# A nanobody against a fungal FKBP domain

The target was the FKBP-type PPIase domain of FK506-binding protein 4 from Cryptococcus neoformans var. neoformans serotype D.

Target sequence: GKRLGMRYIGKLTNGKQFDANTSGKPFSFVLGKGEVIRGWDEGLAGMAVGGERRLTIPAALAYGNQKIPGIPKNSTLKFDVKLVSIN

Starting nanobody, numbered sequentially along the chain: EVQLVESGGGLVQPGGSLRLSCAASGFTISGRTTAWYRQAPGKGRELVAGITRNGSTDYADSVKGRFTISRDNAKNTLYLQMNSLRPEDTAVYYCAAFRLLLNGANPEGSYWGQGTLVTVSS

The predicted pose of the binder on its target:
Amino acid sequence: GKRLGMRYIGKLTNGKQFDANTSGKPFSFVLGKGEVIRGWDEGLAGMAVGGERRLTIPAALAYGNQKIPGIPKNSTLKFDVKLVSIN
Amino acid sequence: EVQLVESGGGLVQPGGSLRLSCAASGFTISGRTTAWYRQAPGKGRELVAGITRNGSTDYADSVKGRFTISRDNAKNTLYLQMNSLRPEDTAVYYCAAFRLLLNGANPEGSYWGQGTLVTVSS
């Protein structure tokens, strides 16, 4: 239930980046409330401020079989993340 | 209020052309991945064409060479030029805008229009 501020780089398994937040306003969301893909709600639990993780998120915990521009159906997503704030 | 409003659908003969427009209000499309999807009777919704946040385009194989996606950031509008239309292109066409990472249940994560019907028939 805490609000996290995050930096991240998101890539497909072939190394192609599809999104990032590395400067400016951190990406902000409430953990565990379904505001983000399930892989983030599950994978970011227990992080401390300043902590970094590398997540490999199967499609079932991301976008499933829905094609998004730049993200094929059934894509596994890889993230490097850094937690910059908890409120 | 946040809206995406599609227009430009209609009845057209095979081989004809249509240009779809999707006007956005209440948010800007220039910082988002945007796309056209379609849903034919009895079928699931499929991606037709998309423009990513950085400007790269992505087309379904079935429309490559015939359809062109574009957007005008000053008018906050997404377009789909559809040429050489076939009966198989008959569908309701939907405009969508995404902010990646957000769950589809989060209202700020994706916006969808109500759709515009394209019928290709002789």

All structures and shifts in binding were computed, and none was checked by measurement.

## The binder around target Pro69

Round 1. Given Thr33Ile, the variant was expected to bind about as well as the starting design, which remained the template, the best design so far. Both side chains in CDR1 rested on target Pro69. Binder Leu100 gained a backbone hydrogen bond to target Tyr63, while binder Phe98 and Arg99 lost their packing.

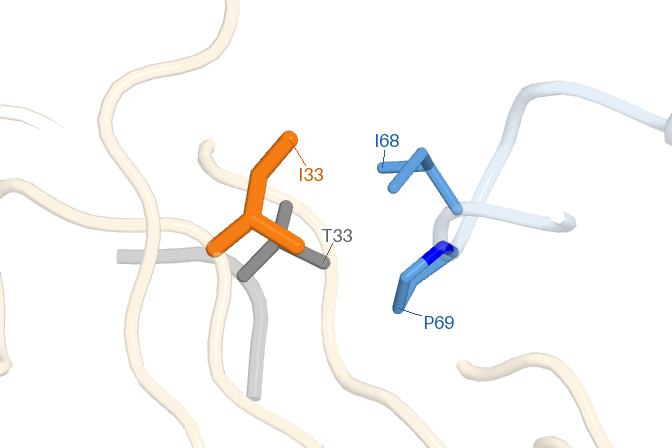
Thr33Ile beside target Ile68 and Pro69, with the old side chain gray, the new one orange and target residues blue. Throughout, dashed lines are the polar contacts of just the one model drawn; the text follows the consensus of the predictions, so the two can differ.

Round 2. Ala35His + Asn103Tyr was a large predicted loss for binding. Binder Ala35 had touched target Pro69, and Asn103 in CDR3 had hydrogen-bonded to the backbone of target Gly34 and Glu35. The variant could not be placed reliably. Crowding was plausible, but neither change could be blamed alone.

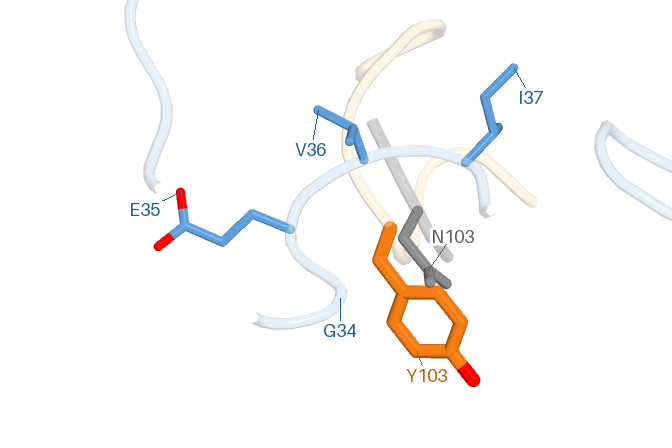
Asn103Tyr beside target Gly34, Glu35, Val36 and Ile37.

Round 3. Ala35Ile, set against the template, came out worse in predicted binding. Again the modelled complex was uncertain. Both replacements at this position were larger than alanine, suggesting little spare room against target Pro69.

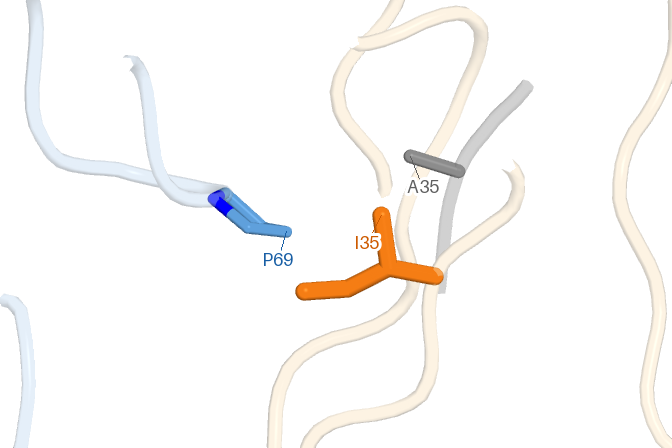
Ala35Ile beside target Pro69.

Round 4. Basically, Thr52Leu pushed predicted binding sharply upward, and the variant became the template. In CDR2, threonine had touched only target Pro69, whereas leucine also reached Phe18 and Gly70. The longer, nonpolar side chain probably buried more of this patch, outweighing the packing lost by binder Arg99 and Asn106.

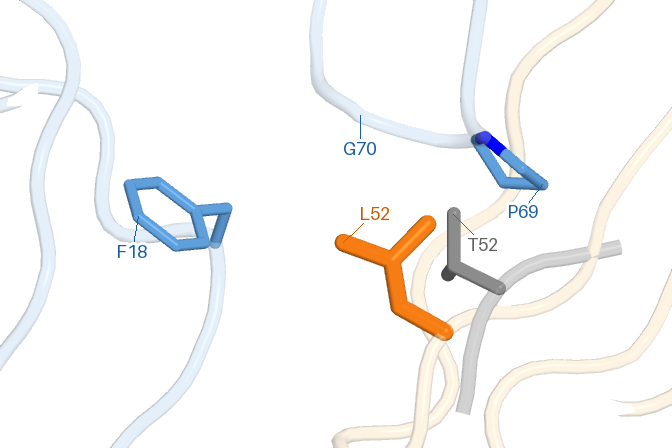
Thr52Leu with target Phe18, Pro69 and Gly70.

Round 5. The computed consequence of Leu52Ile + Asp58Pro was greatly weakened binding. Isoleucine kept target Pro69 and Gly70 but missed Phe18. Proline, uncharged and without a polar side chain, gave up aspartate's salt bridge to target Lys67 and its hydrogen bond to the Gly70 backbone. Either change could have mattered.

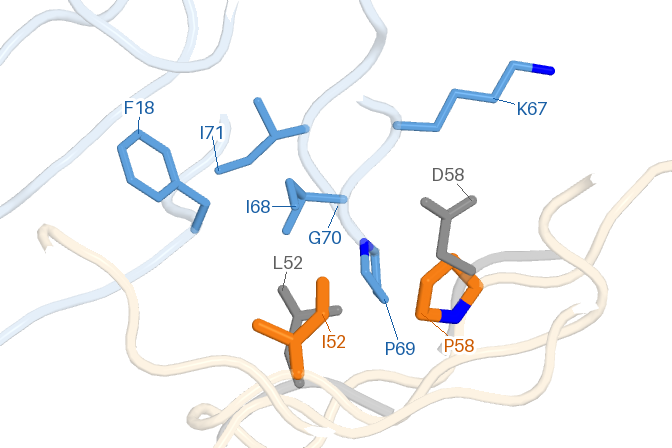
Leu52Ile + Asp58Pro with target Phe18 and Lys67 through Ile71.

Round 6. Given Leu52Ser, binding was expected to fall far short of the template's. Small, polar serine made no lasting contact where leucine had covered target Phe18, Pro69 and Gly70, supporting a need for nonpolar bulk. Binder Leu102 and Asn103 also lost contacts.

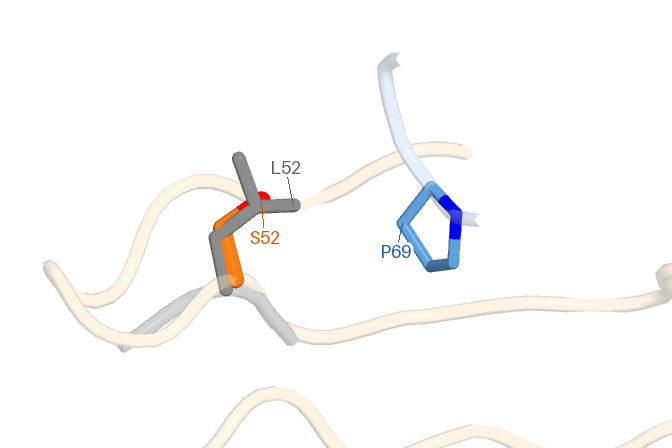
Leu52Ser near target Pro69, with the old binder laid onto the new pose.

Round 7. Thr33Trp + Asp58Glu was a heavy loss for modelled binding. Tryptophan traded target Pro69 for Phe18, Asp19, Ile68 and Ile71, while binder Leu52 lost target Phe18, perhaps through competition. Glutamate preserved the salt bridge and hydrogen bond but no longer lay against target Pro69. Neither change was tested alone.

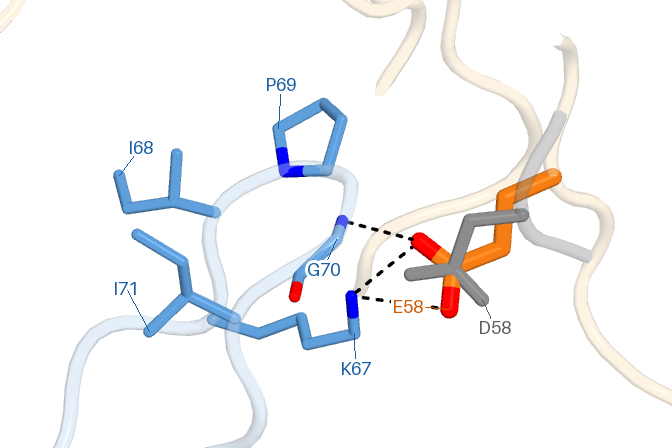
Asp58Glu beside target Lys67 through Ile71.

Round 8. Leu52Phe, compared with the template, was predicted to bind far worse. No dependable pose emerged to explain why. The rigid ring may have been too large for the space leucine filled, so nonpolar character alone seemed insufficient.

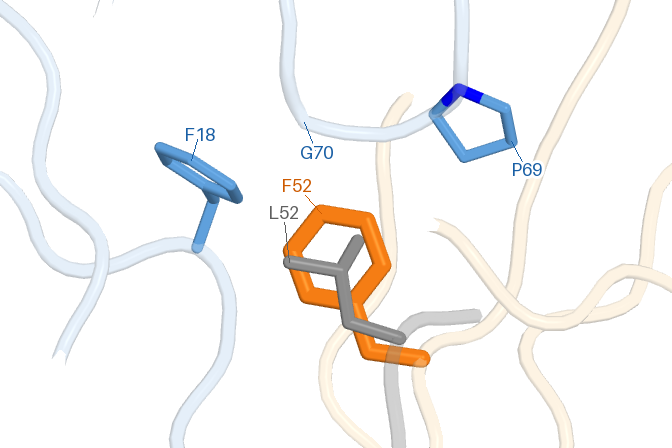
Leu52Phe with target Phe18, Pro69 and Gly70.

## The surfaces near target Glu35 and Asp19

Round 9. Leu102Trp + Asn103Lys pushed predicted binding downward. Tryptophan retained target Phe27 and added Glu35. Lysine kept the backbone pairing with target Glu35 but only leaned on Gly34, where asparagine had made a hydrogen bond. Its long side chain may have suited this loop poorly.

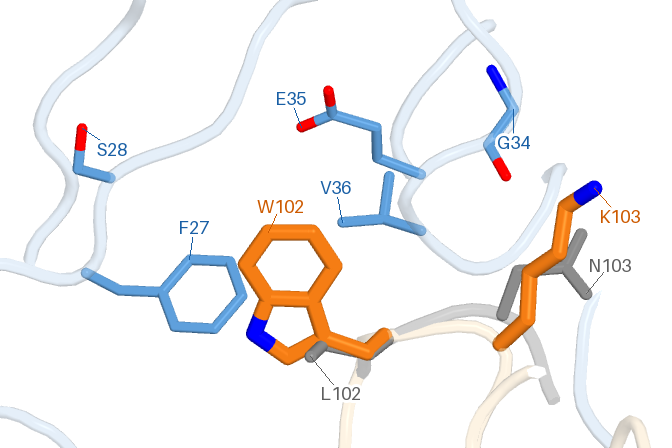
Leu102Trp + Asn103Lys with target Phe27, Gly34 and Glu35.

Round 10. The modelled consequence of Arg53Gly was weakened binding. Arginine in CDR2 had formed a salt bridge with target Asp19 and a hydrogen bond to the Ala20 backbone. Glycine supplied neither, and binder Leu52 also slipped off target Phe18.

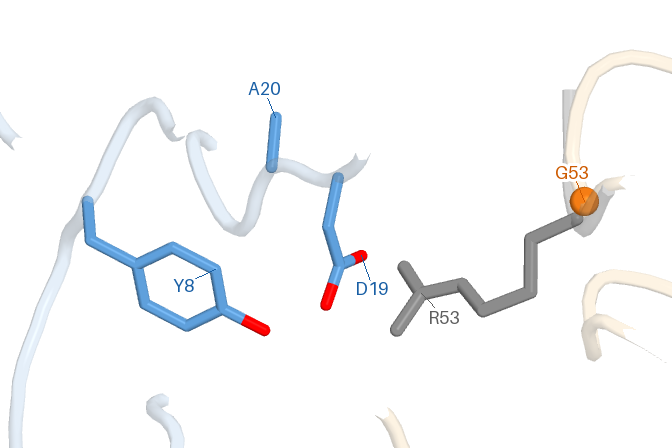
Arg53Gly near target Tyr8, Asp19 and Ala20.

Round 11. Given Arg53Tyr, the variant was expected to bind less well than the template. Tyrosine hydrogen-bonded to target Gln17 and lay across Phe18, Asp19 and Ala20. Like glycine, it lacked a positive charge, and its new contacts apparently could not replace the salt bridge.

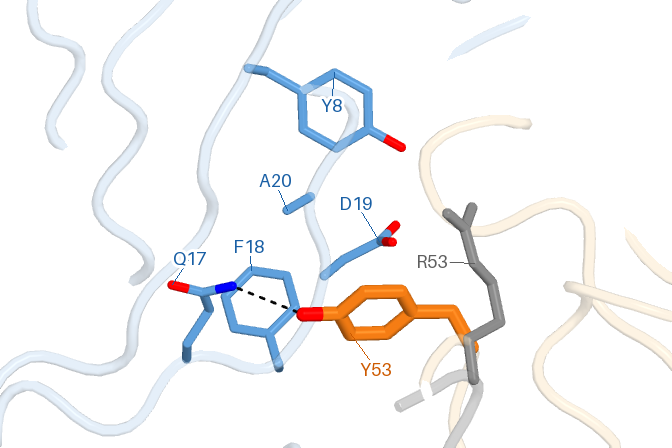
Arg53Tyr with target Gln17, Phe18, Asp19 and Ala20.

Round 12. Leu102Trp + Asn103Ser was predicted to be roughly binding-neutral and was not kept. Tryptophan again touched target Phe27 and Glu35, while serine preserved the hydrogen bonds to Gly34 and Glu35 and met Val36. Only binder position 103 differed from round 9, so beside tryptophan, small, polar serine appeared more suitable than lysine.

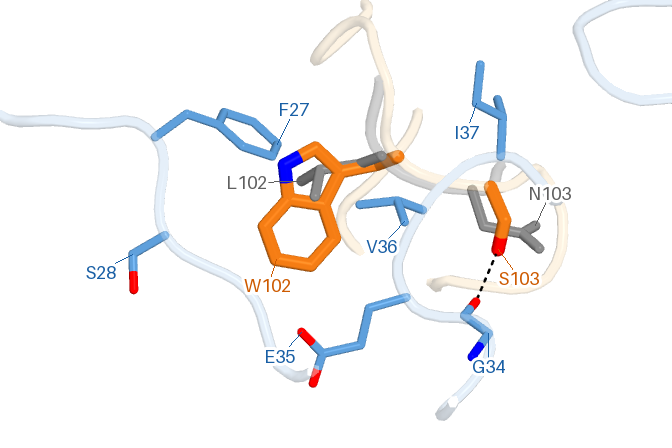
Leu102Trp + Asn103Ser with target Phe27 and Gly34 through Ile37.

## CDR3, the aromatic pocket and its rim

Round 13. Leu100Lys, set against the template, came out far worse in predicted binding. Leucine had rested on target Asp19, but lysine formed no salt bridge there and lay on Phe27 instead. Binder Leu52, Leu101 and Asn103 lost contacts too, suggesting a disturbance beyond the changed residue.

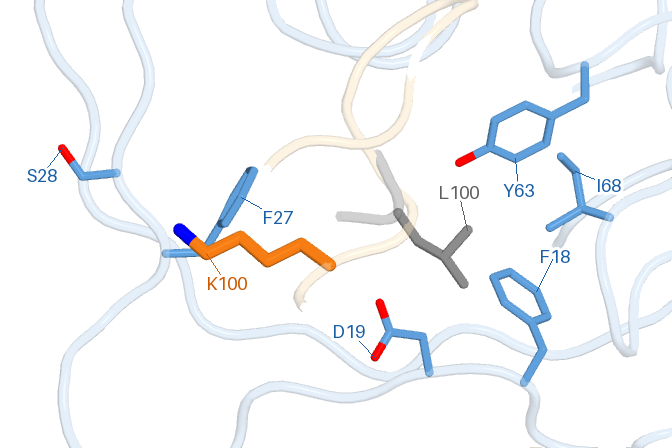
Leu100Lys among target Phe18, Asp19, Phe27 and Tyr63.

Round 14. Basically, Asn106Ser moved computed binding downward. Asparagine had only grazed target Glu35, and serine found no stable partner. Binder Ala35 also lost target Pro69, but these contacts did not clearly explain the result.

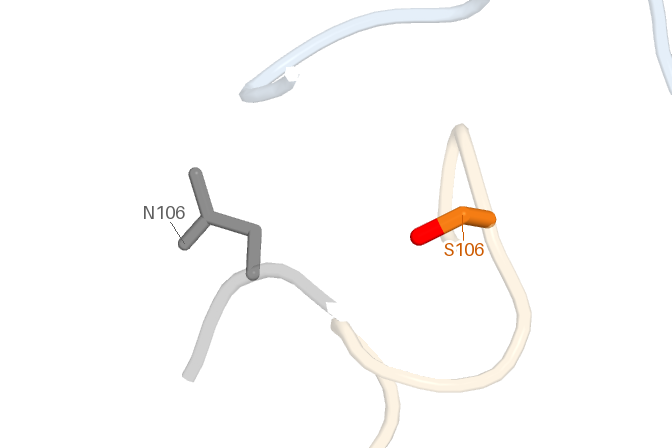
Asn106Ser, with the old binder laid onto the new pose and no target residue close enough to draw.

Round 15. The predicted consequence of Leu101Pro was strengthened binding, and the variant became the template. Like leucine, proline sat among target Tyr8, Phe27, Ile37, Trp40 and Phe79, its backbone hydrogen-bonded to Ile37 and Tyr63.

The differences lay nearby. Binder Arg99 regained target Phe27, and binder Leu100 gained packing on target Phe18 and a backbone hydrogen bond to Tyr8, although binder Asn103 lost its bond to target Gly34. Proline restricts the backbone and may have held CDR3 in a shape suited to the pocket.

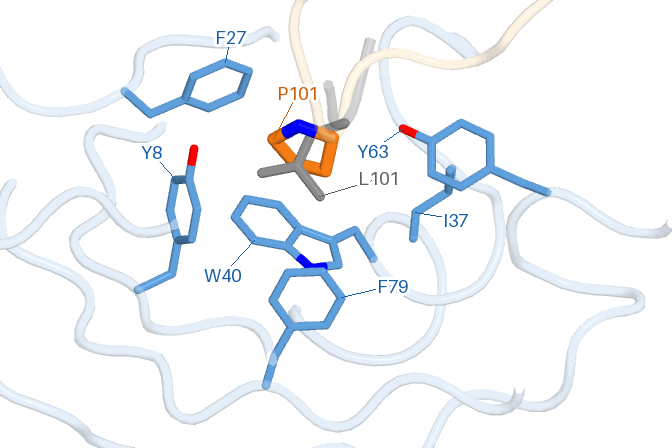
Leu101Pro among target Tyr8, Phe27, Ile37, Trp40, Tyr63 and Phe79.

Round 16. Given Leu102Met, binding was expected to roughly equal that of the template, which stayed. Methionine kept leucine's contact with target Phe27 and backbone hydrogen bond to Tyr63, and added Glu35. Binder Asn103 and Asn106 lost hydrogen bonds to the target backbone, possibly offsetting that addition.

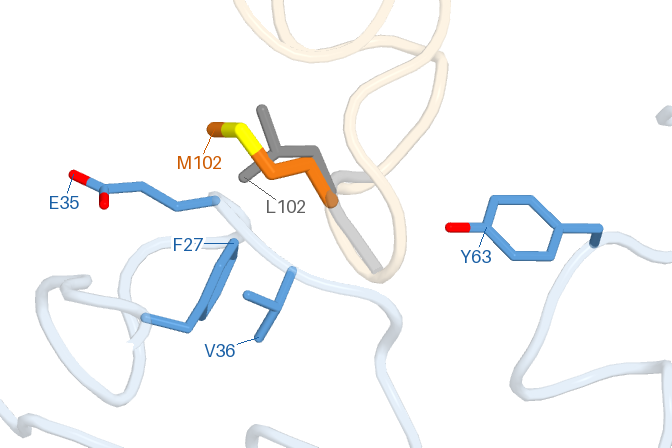
Leu102Met with target Phe27, Glu35, Val36 and Tyr63.

Round 17. Asn103Ser + Gly104Leu was a predicted gain for binding and entered the template. Glycine had merely brushed target Tyr63, whereas leucine covered Tyr63, Gln66 and Ile68. Serine kept the backbone pairing with target Glu35 and the packing on Val36, but lost the hydrogen bond to Val36. Binder Asn106 also settled against target Glu35. The added nonpolar contact was a plausible cause, although neither change was isolated.

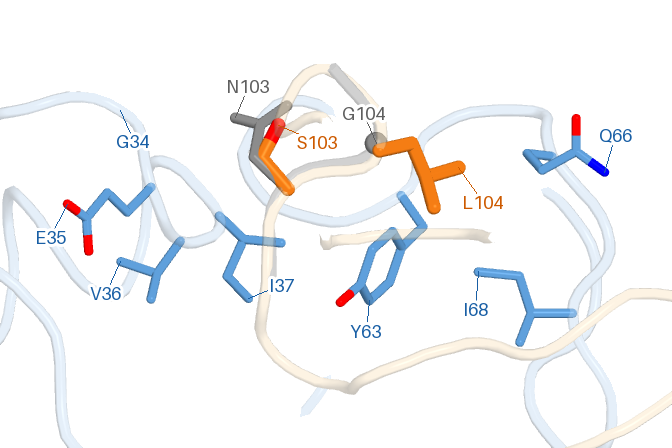
Asn103Ser + Gly104Leu with target Glu35, Val36, Tyr63, Gln66 and Ile68.

Round 18. Leu100Asn pushed modelled binding steeply downward. In this template, leucine touched target Phe18, Asp19, Tyr63 and Ile68, and its backbone bonded to Tyr8. Asparagine exchanged all of these for target Phe27, while binder Pro101 met target Asp19 and binder Leu102 met target Ile37 and Trp40. As with lysine, a polar replacement seemed to shift the loop in the pocket.

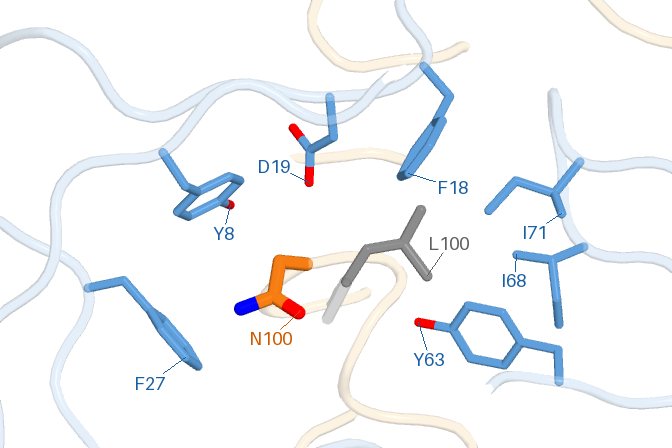
Leu100Asn among target Tyr8, Phe18, Asp19, Phe27, Tyr63 and Ile68.

Round 19. The computed consequence of Leu102Phe was essentially preserved binding, and the template stayed. Phenylalanine retained the contacts with target Phe27 and Tyr63 and also reached Glu35 and Val36. As with methionine, touching more of the target brought no clear benefit.

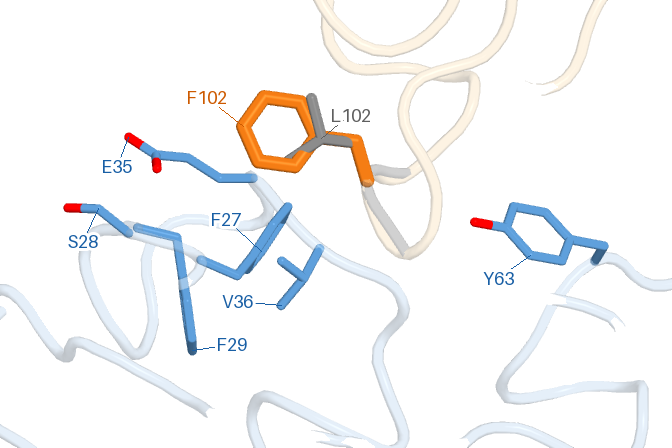
Leu102Phe with target Phe27, Glu35, Val36 and Tyr63.

## The whole interface

The best design carried Thr52Leu + Leu101Pro + Asn103Ser + Gly104Leu. It was predicted to bind far better than the start, with a confidently modelled interface.

Final sequence: EVQLVESGGGLVQPGGSLRLSCAASGFTISGRTTAWYRQAPGKGRELVAGILRNGSTDYADSVKGRFTISRDNAKNTLYLQMNSLRPEDTAVYYCAAFRLPLSLANPEGSYWGQGTLVTVSS

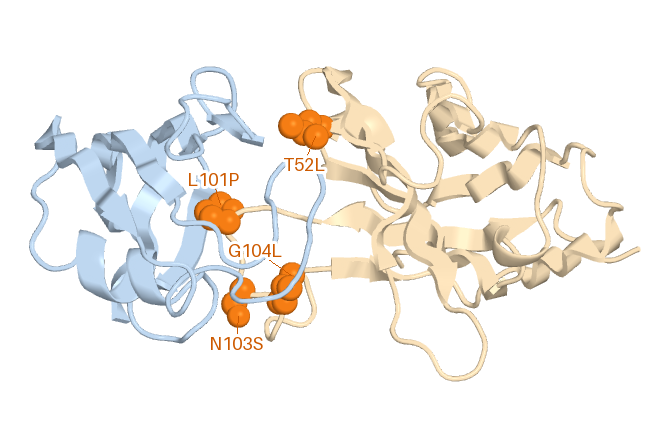
The final complex, with the target pale blue, the binder pale orange and side chains that differ from the start as orange spheres.

In the target's aromatic pocket, the predictions favored a nonpolar stretch of CDR3, with leucine at binder position 100 and proline at 101. They also favored serine at 103 together with leucine at 104, facing target Glu35 and Tyr63 respectively. Binder position 102 tolerated other large nonpolar side chains against target Phe27.

Outside the pocket, they favored leucine at binder position 52 to span target Phe18 and Pro69, and a small residue at binder position 35. They also favored keeping the salt bridges from binder Arg53 to target Asp19 and from binder Asp58 to target Lys67, although Asp58 was only ever changed alongside another residue.

The binder changes to avoid, by these predictions, were polar or charged residues at 100, serine or phenylalanine at 52, added bulk at 35, loss of the positive charge at 53 and serine at 106. Tyrosine and lysine at 103 were also suspect, on the evidence of paired changes.